Student: The target is a lipoyl-binding domain-containing protein from Spirochaetia: MAREIPLMVPDIGDAEKIEVVGWNVEEGTQVDESQELCELVTDKAAFPLESPEKGVLKTILKKSGESVNVGDTLAILETP

The starting antibody Fv, numbered sequentially along each chain, is: VH: QITLKESGPTLVKPTQTLTLTCTFSGFPHGIFFGVISWIRQPPGKALEWLASILSNGRKIYNPSLKSRLTVTKDTSKNQVVLTMTNMDPVDTATYYCARQVKTYLEYWGQGTLVTVSS VL: DIQMTQSPSSLSTSVGDRVTITCRASQDIEDDLAWYQQKPGKAPKLLIYDASTLQSGVASRFSGSGSGTDFTFTISSLQPEDVATYFCQQNDEFRLTFGQGTKLEIK

Computed backbone of the complex, before any changes:
Amino acid sequence: MAREIPLMVPDIGDAEKIEVVGWNVEEGTQVDESQELCELVTDKAAFPLESPEKGVLKTILKKSGESVNVGDTLAILETP
Amino acid sequence: QITLKESGPTLVKPTQTLTLTCTFSGFPHGIFFGVISWIRQPPGKALEWLASILSNGRKIYNPSLKSRLTVTKDTSKNQVVLTMTNMDPVDTATYYCARQVKTYLEYWGQGTLVTVSS
Amino acid sequence: DIQMTQSPSSLSTSVGDRVTITCRASQDIEDDLAWYQQKPGKAPKLLIYDASTLQSGVASRFSGSGSGTDFTFTISSLQPEDVATYFCQQNDEFRLTFGQGTKLEIK
């Protein structure tokens, strides 16, 4: 049975105004552990979202340009 | 592994415009994105940040040099280009491009020495 | 702009000695500070980020501490390969500033 892992906005301290800048992968793409999937940006810093495991990027829930909060789900990773 | 490399002229005359290109490679899974910064280091001196460009095209310039700097990104070529006008001998330095992660520079190019002299 | 004042500007010491380098920020930067090693003719190499977090693949003899305005970089037991210049760096809304560097030599 495939397991779904929510890919969440990480806790980035006191940062305000988090935006999804862009995605390097499309839905349905196989991704590797530690692969950079998208970039998040704040008023102070830029952070890549890395895949925690090998899997398939099933669904992107927050698209380029969307504002997000710490703990929001950005995408769903499916693992075997 | 992400790799960055600076290219451009190594000798420039005073008043000329310098154009440097940072080329990225090592992205087996698609289009490069991230924050690219340009930093220079005069011989024997401290590093000085020049400009950065975000994946969305937002550009940030060192205020003391802003009137002389332009940074652009060509995603189709995996390149970032820095242009610096009105070069002077004090601008002689090694020029680096680097990829910023969070608040720090994790990946650096090898640097290119640019000498400004008559 | 935030100014980074680094000390000492140079240091000569012996293999096995403890080395301490400091950086002071002109205003509170929380823990947004990085330390770099630069060998002659090479690009800087990131050693420590977020003031105290060791970058992957960096030897455990390197460490960092501090928050706010005062930061310390330490080499617990100096090795011959640690001869280099060391820099701190801060980032304020994507505007980077660097310490002037500490040249470390073995006597």

Tutor: Every interface and binding change here is predicted by computation rather than measured.

Student: By your best estimate, does mutating VH glycine 34 to serine and VL asparagine 91 to glycine strengthen, weaken or preserve binding?

Tutor: It weakens it greatly, by this estimate. VH Gly34 grazes target Glu39 and VL Asn91 grazes target Lys44, but the mutant cannot be placed reliably. Such faint contacts don't explain the loss. The starting design remains the parent sequence.

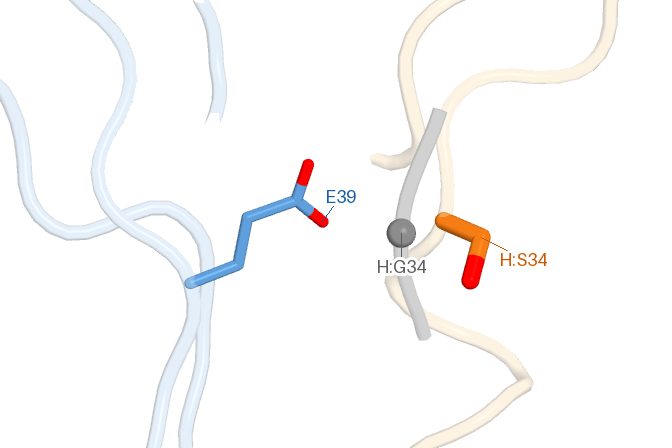
VH glycine 34 to serine near target Glu39, with the old side chain gray, the new one orange and target residues blue. Here and below, any dashes link polar atoms that lie close in one sampled model; the description keeps to bonds found in a majority of the models.

Student: Comment on whether VH histidine 29 to arginine, VH phenylalanine 32 to asparagine and VL glutamate 93 to lysine favour binding.

Tutor: They disfavour predicted binding, so the parent sequence stays. VH His29 hydrogen-bonds to target Asp32 and rests against Gln35, whereas the arginine finds no lasting partner. VH Asn32 makes only faint contacts. VL Lys93 removes a negative charge beside target Asp43, which apparently cannot compensate.

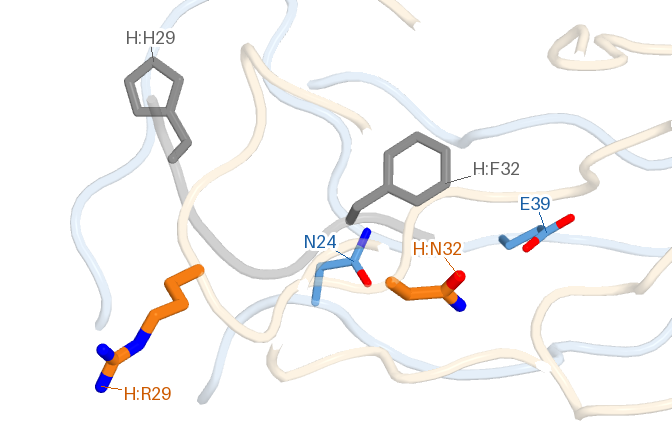
VH histidine 29 to arginine and phenylalanine 32 to asparagine near target Asn24 and Glu39, overlaid in the mutant's pose.

Student: Does the mutant with VH arginine 99 to tyrosine and VL phenylalanine 94 to leucine lose affinity?

Tutor: Yes, much predicted affinity is lost, and no dependable binding mode remains. Tyrosine cannot reproduce VH Arg99's salt bridge to target Glu36, and leucine lacks the ring that VL Phe94 lays against target Val41, Lys44 and Ala45. Either could be responsible.

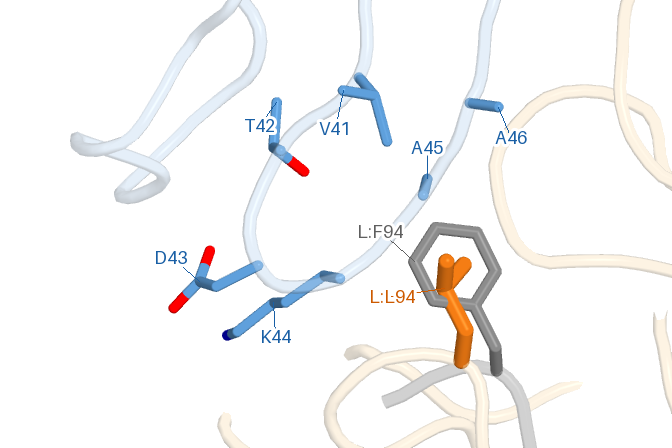
VL phenylalanine 94 to leucine beside target Val41 through Ala46.

Student: Is binding impaired by VH phenylalanine 32 to tyrosine with VL glutamate 93 to tyrosine?

Tutor: Not at all; it's predicted to be enhanced. VH Phe32 only brushes target Asn24, while the tyrosine lies across target Val21, Gly22, Trp23, Asn24 and Glu39. VL Tyr93 replaces a likely repulsion from target Asp43 with packing against Asp43 and Lys44. Both plausibly help, although VH His29 loses its hydrogen bond. This becomes the parent sequence.

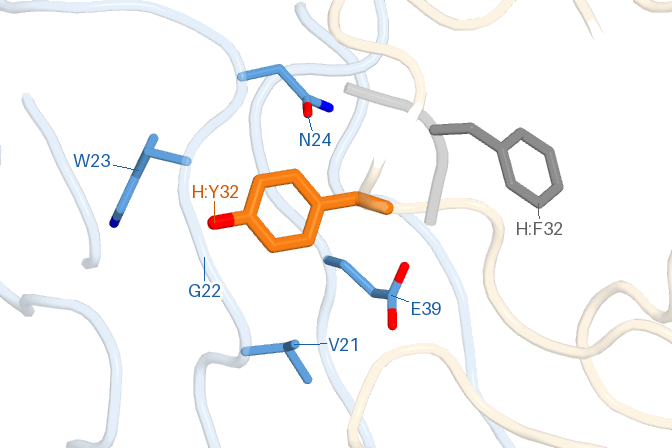
VH phenylalanine 32 to tyrosine near target Val21 through Asn24 and Glu39, overlaid in the mutant's pose.

Student: What is your estimate for VH histidine 29 to threonine with VH asparagine 56 to lysine?

Tutor: Much weaker binding, by this estimate, so neither is kept. VH His29 now skims target Asn24 and Val25, and VH Asn56 skims target Val41. The mutant's placement is uncertain, leaving the cause unclear.

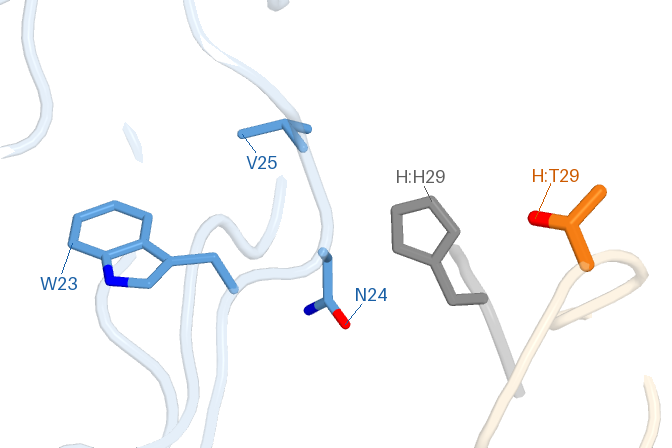
VH histidine 29 to threonine near target Trp23, Asn24 and Val25, overlaid in the parent's pose.

Student: Do VH glycine 34 to aspartate, VH serine 55 to lysine and VL tyrosine 93 to tryptophan favour or disfavour binding?

Tutor: They strongly disfavour it in the prediction, which yields no convincing complex. The VH Gly34 backbone and VH Ser55 both hydrogen-bond to target Glu39. Aspartate might repel that carboxylate, lysine may be too long to replace serine, and tryptophan may fit poorly against target Asp43 and Lys44.

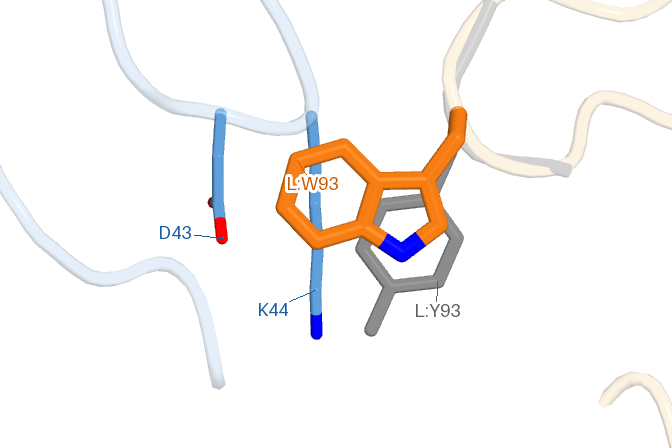
VL tyrosine 93 to tryptophan near target Asp43 and Lys44, overlaid in the parent's pose.

Student: Is affinity lost with VH histidine 29 to leucine, VH glutamine 100 to asparagine and VL tyrosine 93 to lysine?

Tutor: Yes, modelled affinity falls. VH Leu29 gains packing against target Glu36, and VH position 100 still just reaches target Ala46. However, VL Lys93 only grazes target Asp43 and Lys44, suggesting that tyrosine's flat ring serves better there than a complementary charge.

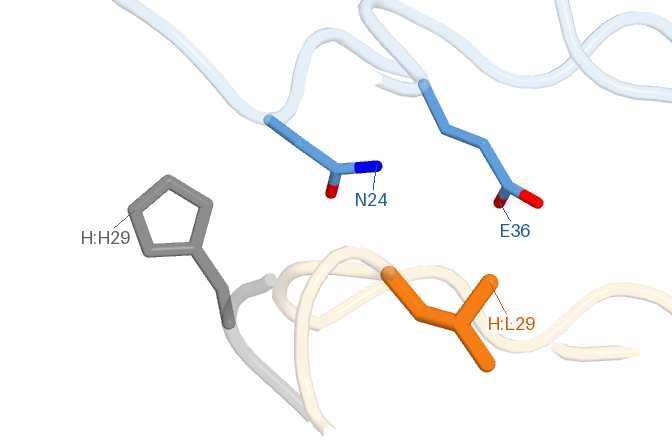
VH histidine 29 to leucine near target Asn24 and Glu36, overlaid in the mutant's pose.

Student: Is binding impaired by VH asparagine 56 to tyrosine with VH valine 101 to isoleucine?

Tutor: Yes, severely, as modelled. VH Asn56 lightly touches target Val41, as VH Val101 does target Ala46 and Pro48. Larger side chains might crowd these spots, but there is no trustworthy mutant structure to confirm that.

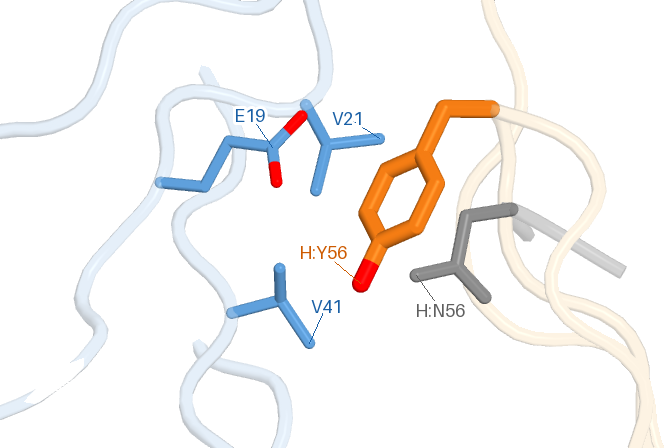
VH asparagine 56 to tyrosine near target Glu19, Val21 and Val41.

Student: Would histidine 29 to asparagine, isoleucine 31 to lysine and valine 101 to threonine, all in VH, strengthen, weaken or preserve binding?

Tutor: Strengthen it, by this estimate. VH Thr101, valine-sized but more polar, settles more closely against target Pro48. VH Asn29 brushes target Trp23 and Asn24, VH position 31 still lacks a stable partner, and VH Tyr32 loses its packing against target Glu39. No single mutation can take the credit, and all three enter the parent sequence.

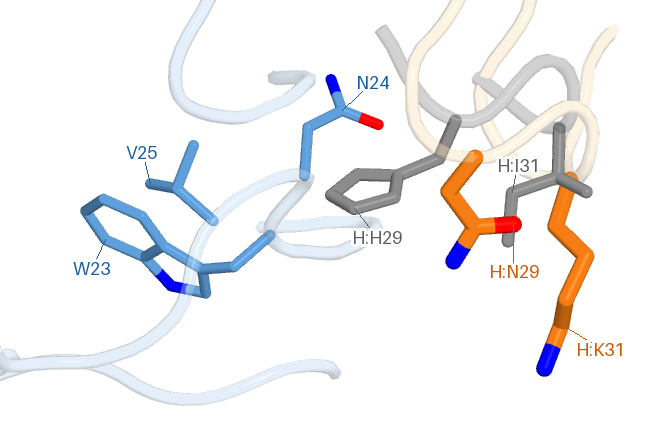
VH histidine 29 to asparagine and isoleucine 31 to lysine near target Trp23, Asn24 and Val25.

Student: Comment on how VH arginine 99 to valine with VL phenylalanine 94 to alanine affects binding.

Tutor: The pair heavily disfavours computed binding, and the antibody finds no settled position. Valine cannot form the salt bridge to target Glu36, and alanine's methyl offers target Lys44 and Ala45 far less surface than a ring.

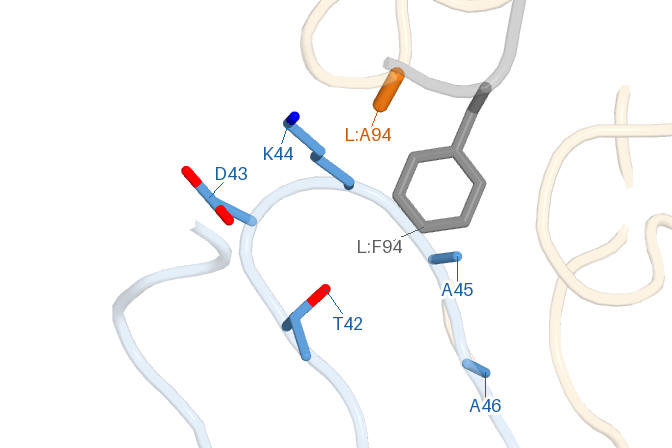
VL phenylalanine 94 to alanine beside target Thr42 through Ala46.

Student: Does the VH mutant with phenylalanine 33 to glycine, serine 55 to threonine and arginine 99 to leucine lose affinity?

Tutor: Yes, a large loss is predicted, with no reliable placement. The charge facing target Glu36 disappears again. Removing VH Phe33's ring, which grazes target Glu39, and adding a methyl at VH Ser55 could also disturb the hydrogen bonds to that glutamate.

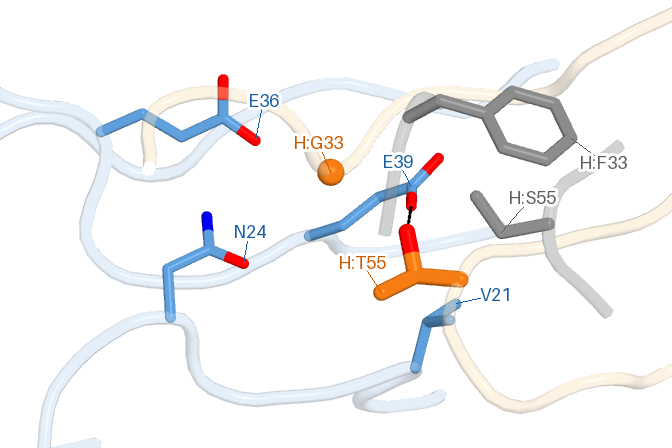
VH serine 55 to threonine and phenylalanine 33 to glycine near target Val21, Asn24, Glu36 and Glu39.

Student: Is binding impaired by VH phenylalanine 33 to histidine with VH serine 55 to lysine?

Tutor: Yes, predicted binding is badly impaired, and the mutant's contacts are unresolved. VH Arg99 is intact this time, which suggests that the region facing target Glu39 is sensitive in itself.

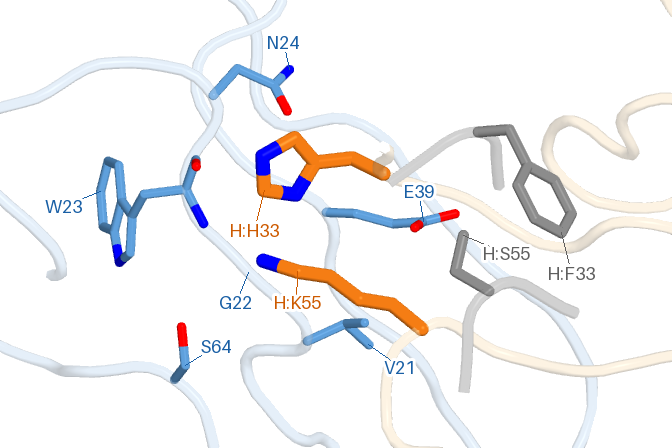
VH serine 55 to lysine and phenylalanine 33 to histidine near target Val21 through Asn24, Glu39 and Ser64.

Student: What do you estimate for VH tyrosine 32 to glycine with VL asparagine 91 to aspartate?

Tutor: Binding weakens sharply, by this estimate. Glycine gives up the ring's packing across target Val21 through Asn24, and VH Pro28 stops packing against target Asn24, although VH Asn56 settles onto target Val21. VL Asp91 grazes target Lys44 as asparagine does, so the missing ring is the likelier cause.

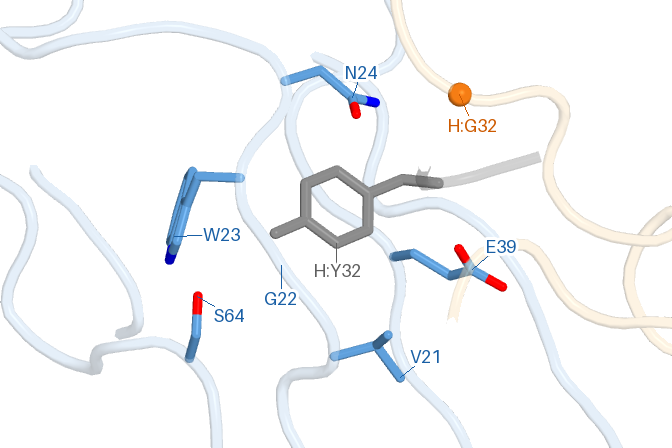
VH tyrosine 32 to glycine near target Val21 through Asn24, Glu39 and Ser64.

Student: Do VH asparagine 56 to lysine and VL asparagine 91 to serine favour or disfavour binding?

Tutor: They favour predicted binding, and both join the parent sequence. Where asparagine skims target Val41, VH Lys56 reaches target Glu19 for a salt bridge and rests against Val21, suiting its charged tip and hydrocarbon stem. VL Ser91 has no persistent contact. The same lysine fares badly alongside VH Thr29 in an earlier parent sequence, so its value may depend on context.

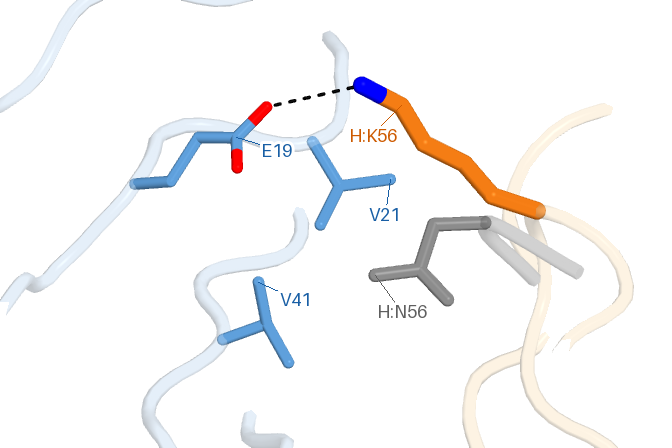
VH asparagine 56 to lysine near target Glu19, Val21 and Val41.

Student: Does the mutant with VH lysine 56 to arginine and VL phenylalanine 94 to arginine lose affinity?

Tutor: Yes, expected affinity drops steeply, and no clear complex emerges. VH Arg56 keeps the charge for target Glu19 but changes the shape, while VL Arg94 trades an aromatic ring for a positive charge that target Lys44 may repel.

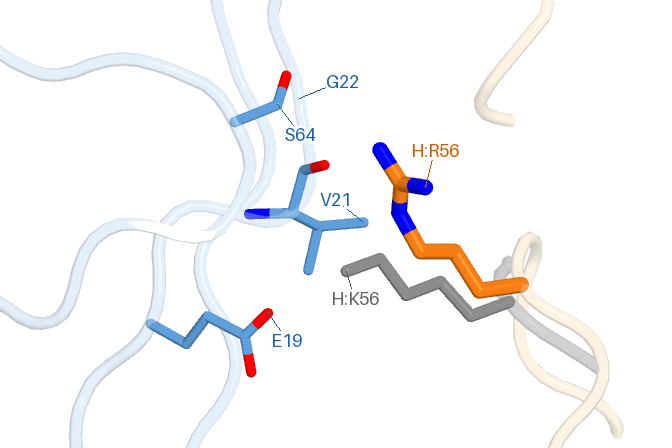
VH lysine 56 to arginine near target Glu19, Val21, Gly22 and Ser64, overlaid in the parent's pose.

Student: Is binding impaired by VH phenylalanine 27 to valine with VH lysine 31 to arginine?

Tutor: Yes, impaired, as predicted. VH Val27 loses a faint contact with target Glu36, and VH Arg31 merely brushes target Trp23 and Asn24. Elsewhere, VH Lys56 loses its salt bridge to target Glu19, so the harm may be indirect.

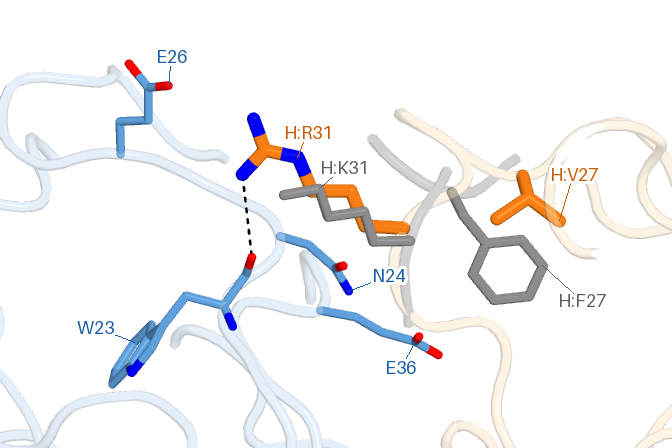
VH lysine 31 to arginine and phenylalanine 27 to valine near target Trp23, Asn24, Glu26 and Glu36.

Student: Would VH lysine 31 to alanine with VH glycine 34 to tyrosine strengthen, weaken or preserve binding?

Tutor: Weaken it greatly, by this estimate, leaving no credible placement. VH Lys31 only skims target Asn24, whereas the VH Gly34 backbone hydrogen-bonds to target Glu39. Serine, aspartate and tyrosine at VH position 34 all accompany large losses, hinting at little room there, though none is tested alone.

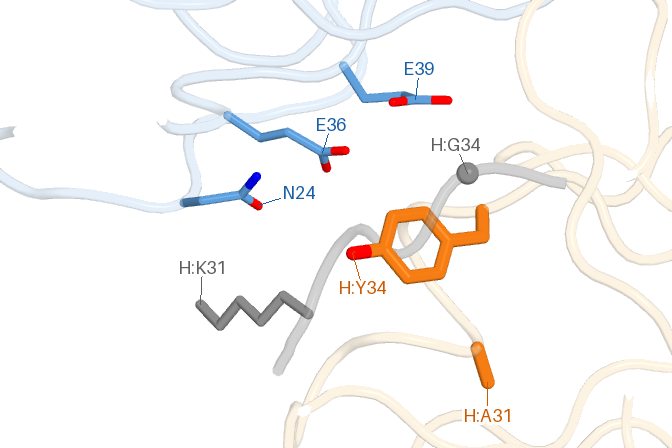
VH glycine 34 to tyrosine and lysine 31 to alanine near target Asn24, Glu36 and Glu39.

Student: Which design comes out best overall?

Tutor: The one carrying VH Asn29, Lys31, Tyr32, Lys56 and Thr101 with VL Ser91 and Tyr93, predicted to bind far better than the start: VH: QITLKESGPTLVKPTQTLTLTCTFSGFPNGKYFGVISWIRQPPGKALEWLASILSKGRKIYNPSLKSRLTVTKDTSKNQVVLTMTNMDPVDTATYYCARQTKTYLEYWGQGTLVTVSS VL: DIQMTQSPSSLSTSVGDRVTITCRASQDIEDDLAWYQQKPGKAPKLLIYDASTLQSGVASRFSGSGSGTDFTFTISSLQPEDVATYFCQQSDYFRLTFGQGTKLEIK

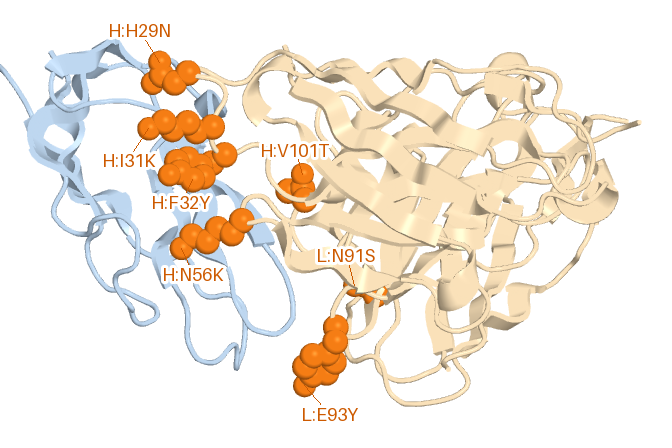
The final complex, with the target pale blue, the binder pale orange and side chains that differ from the start as orange spheres.

Student: What does this target want from a binder?

Tutor: The predictions favour partners for its glutamates: VH Lys56 for target Glu19, VH Arg99 for target Glu36, and small hydrogen-bonding residues, VH Gly34 and Ser55, for target Glu39. They also favour aromatic rings, with VH Tyr32 across target Val21 through Asn24, and VL Tyr93 and Phe94 on the target loop from Asp43 to Ala45. Compact VH Thr101 meets target Pro48, beside a backbone hydrogen bond between VH Lys102 and target Ala46.

They discourage enlarging VH Gly34 or Ser55, neutralising VH Arg99, and exchanging those rings for small or charged side chains. Because the mutations all come in groups, each preference remains an inference.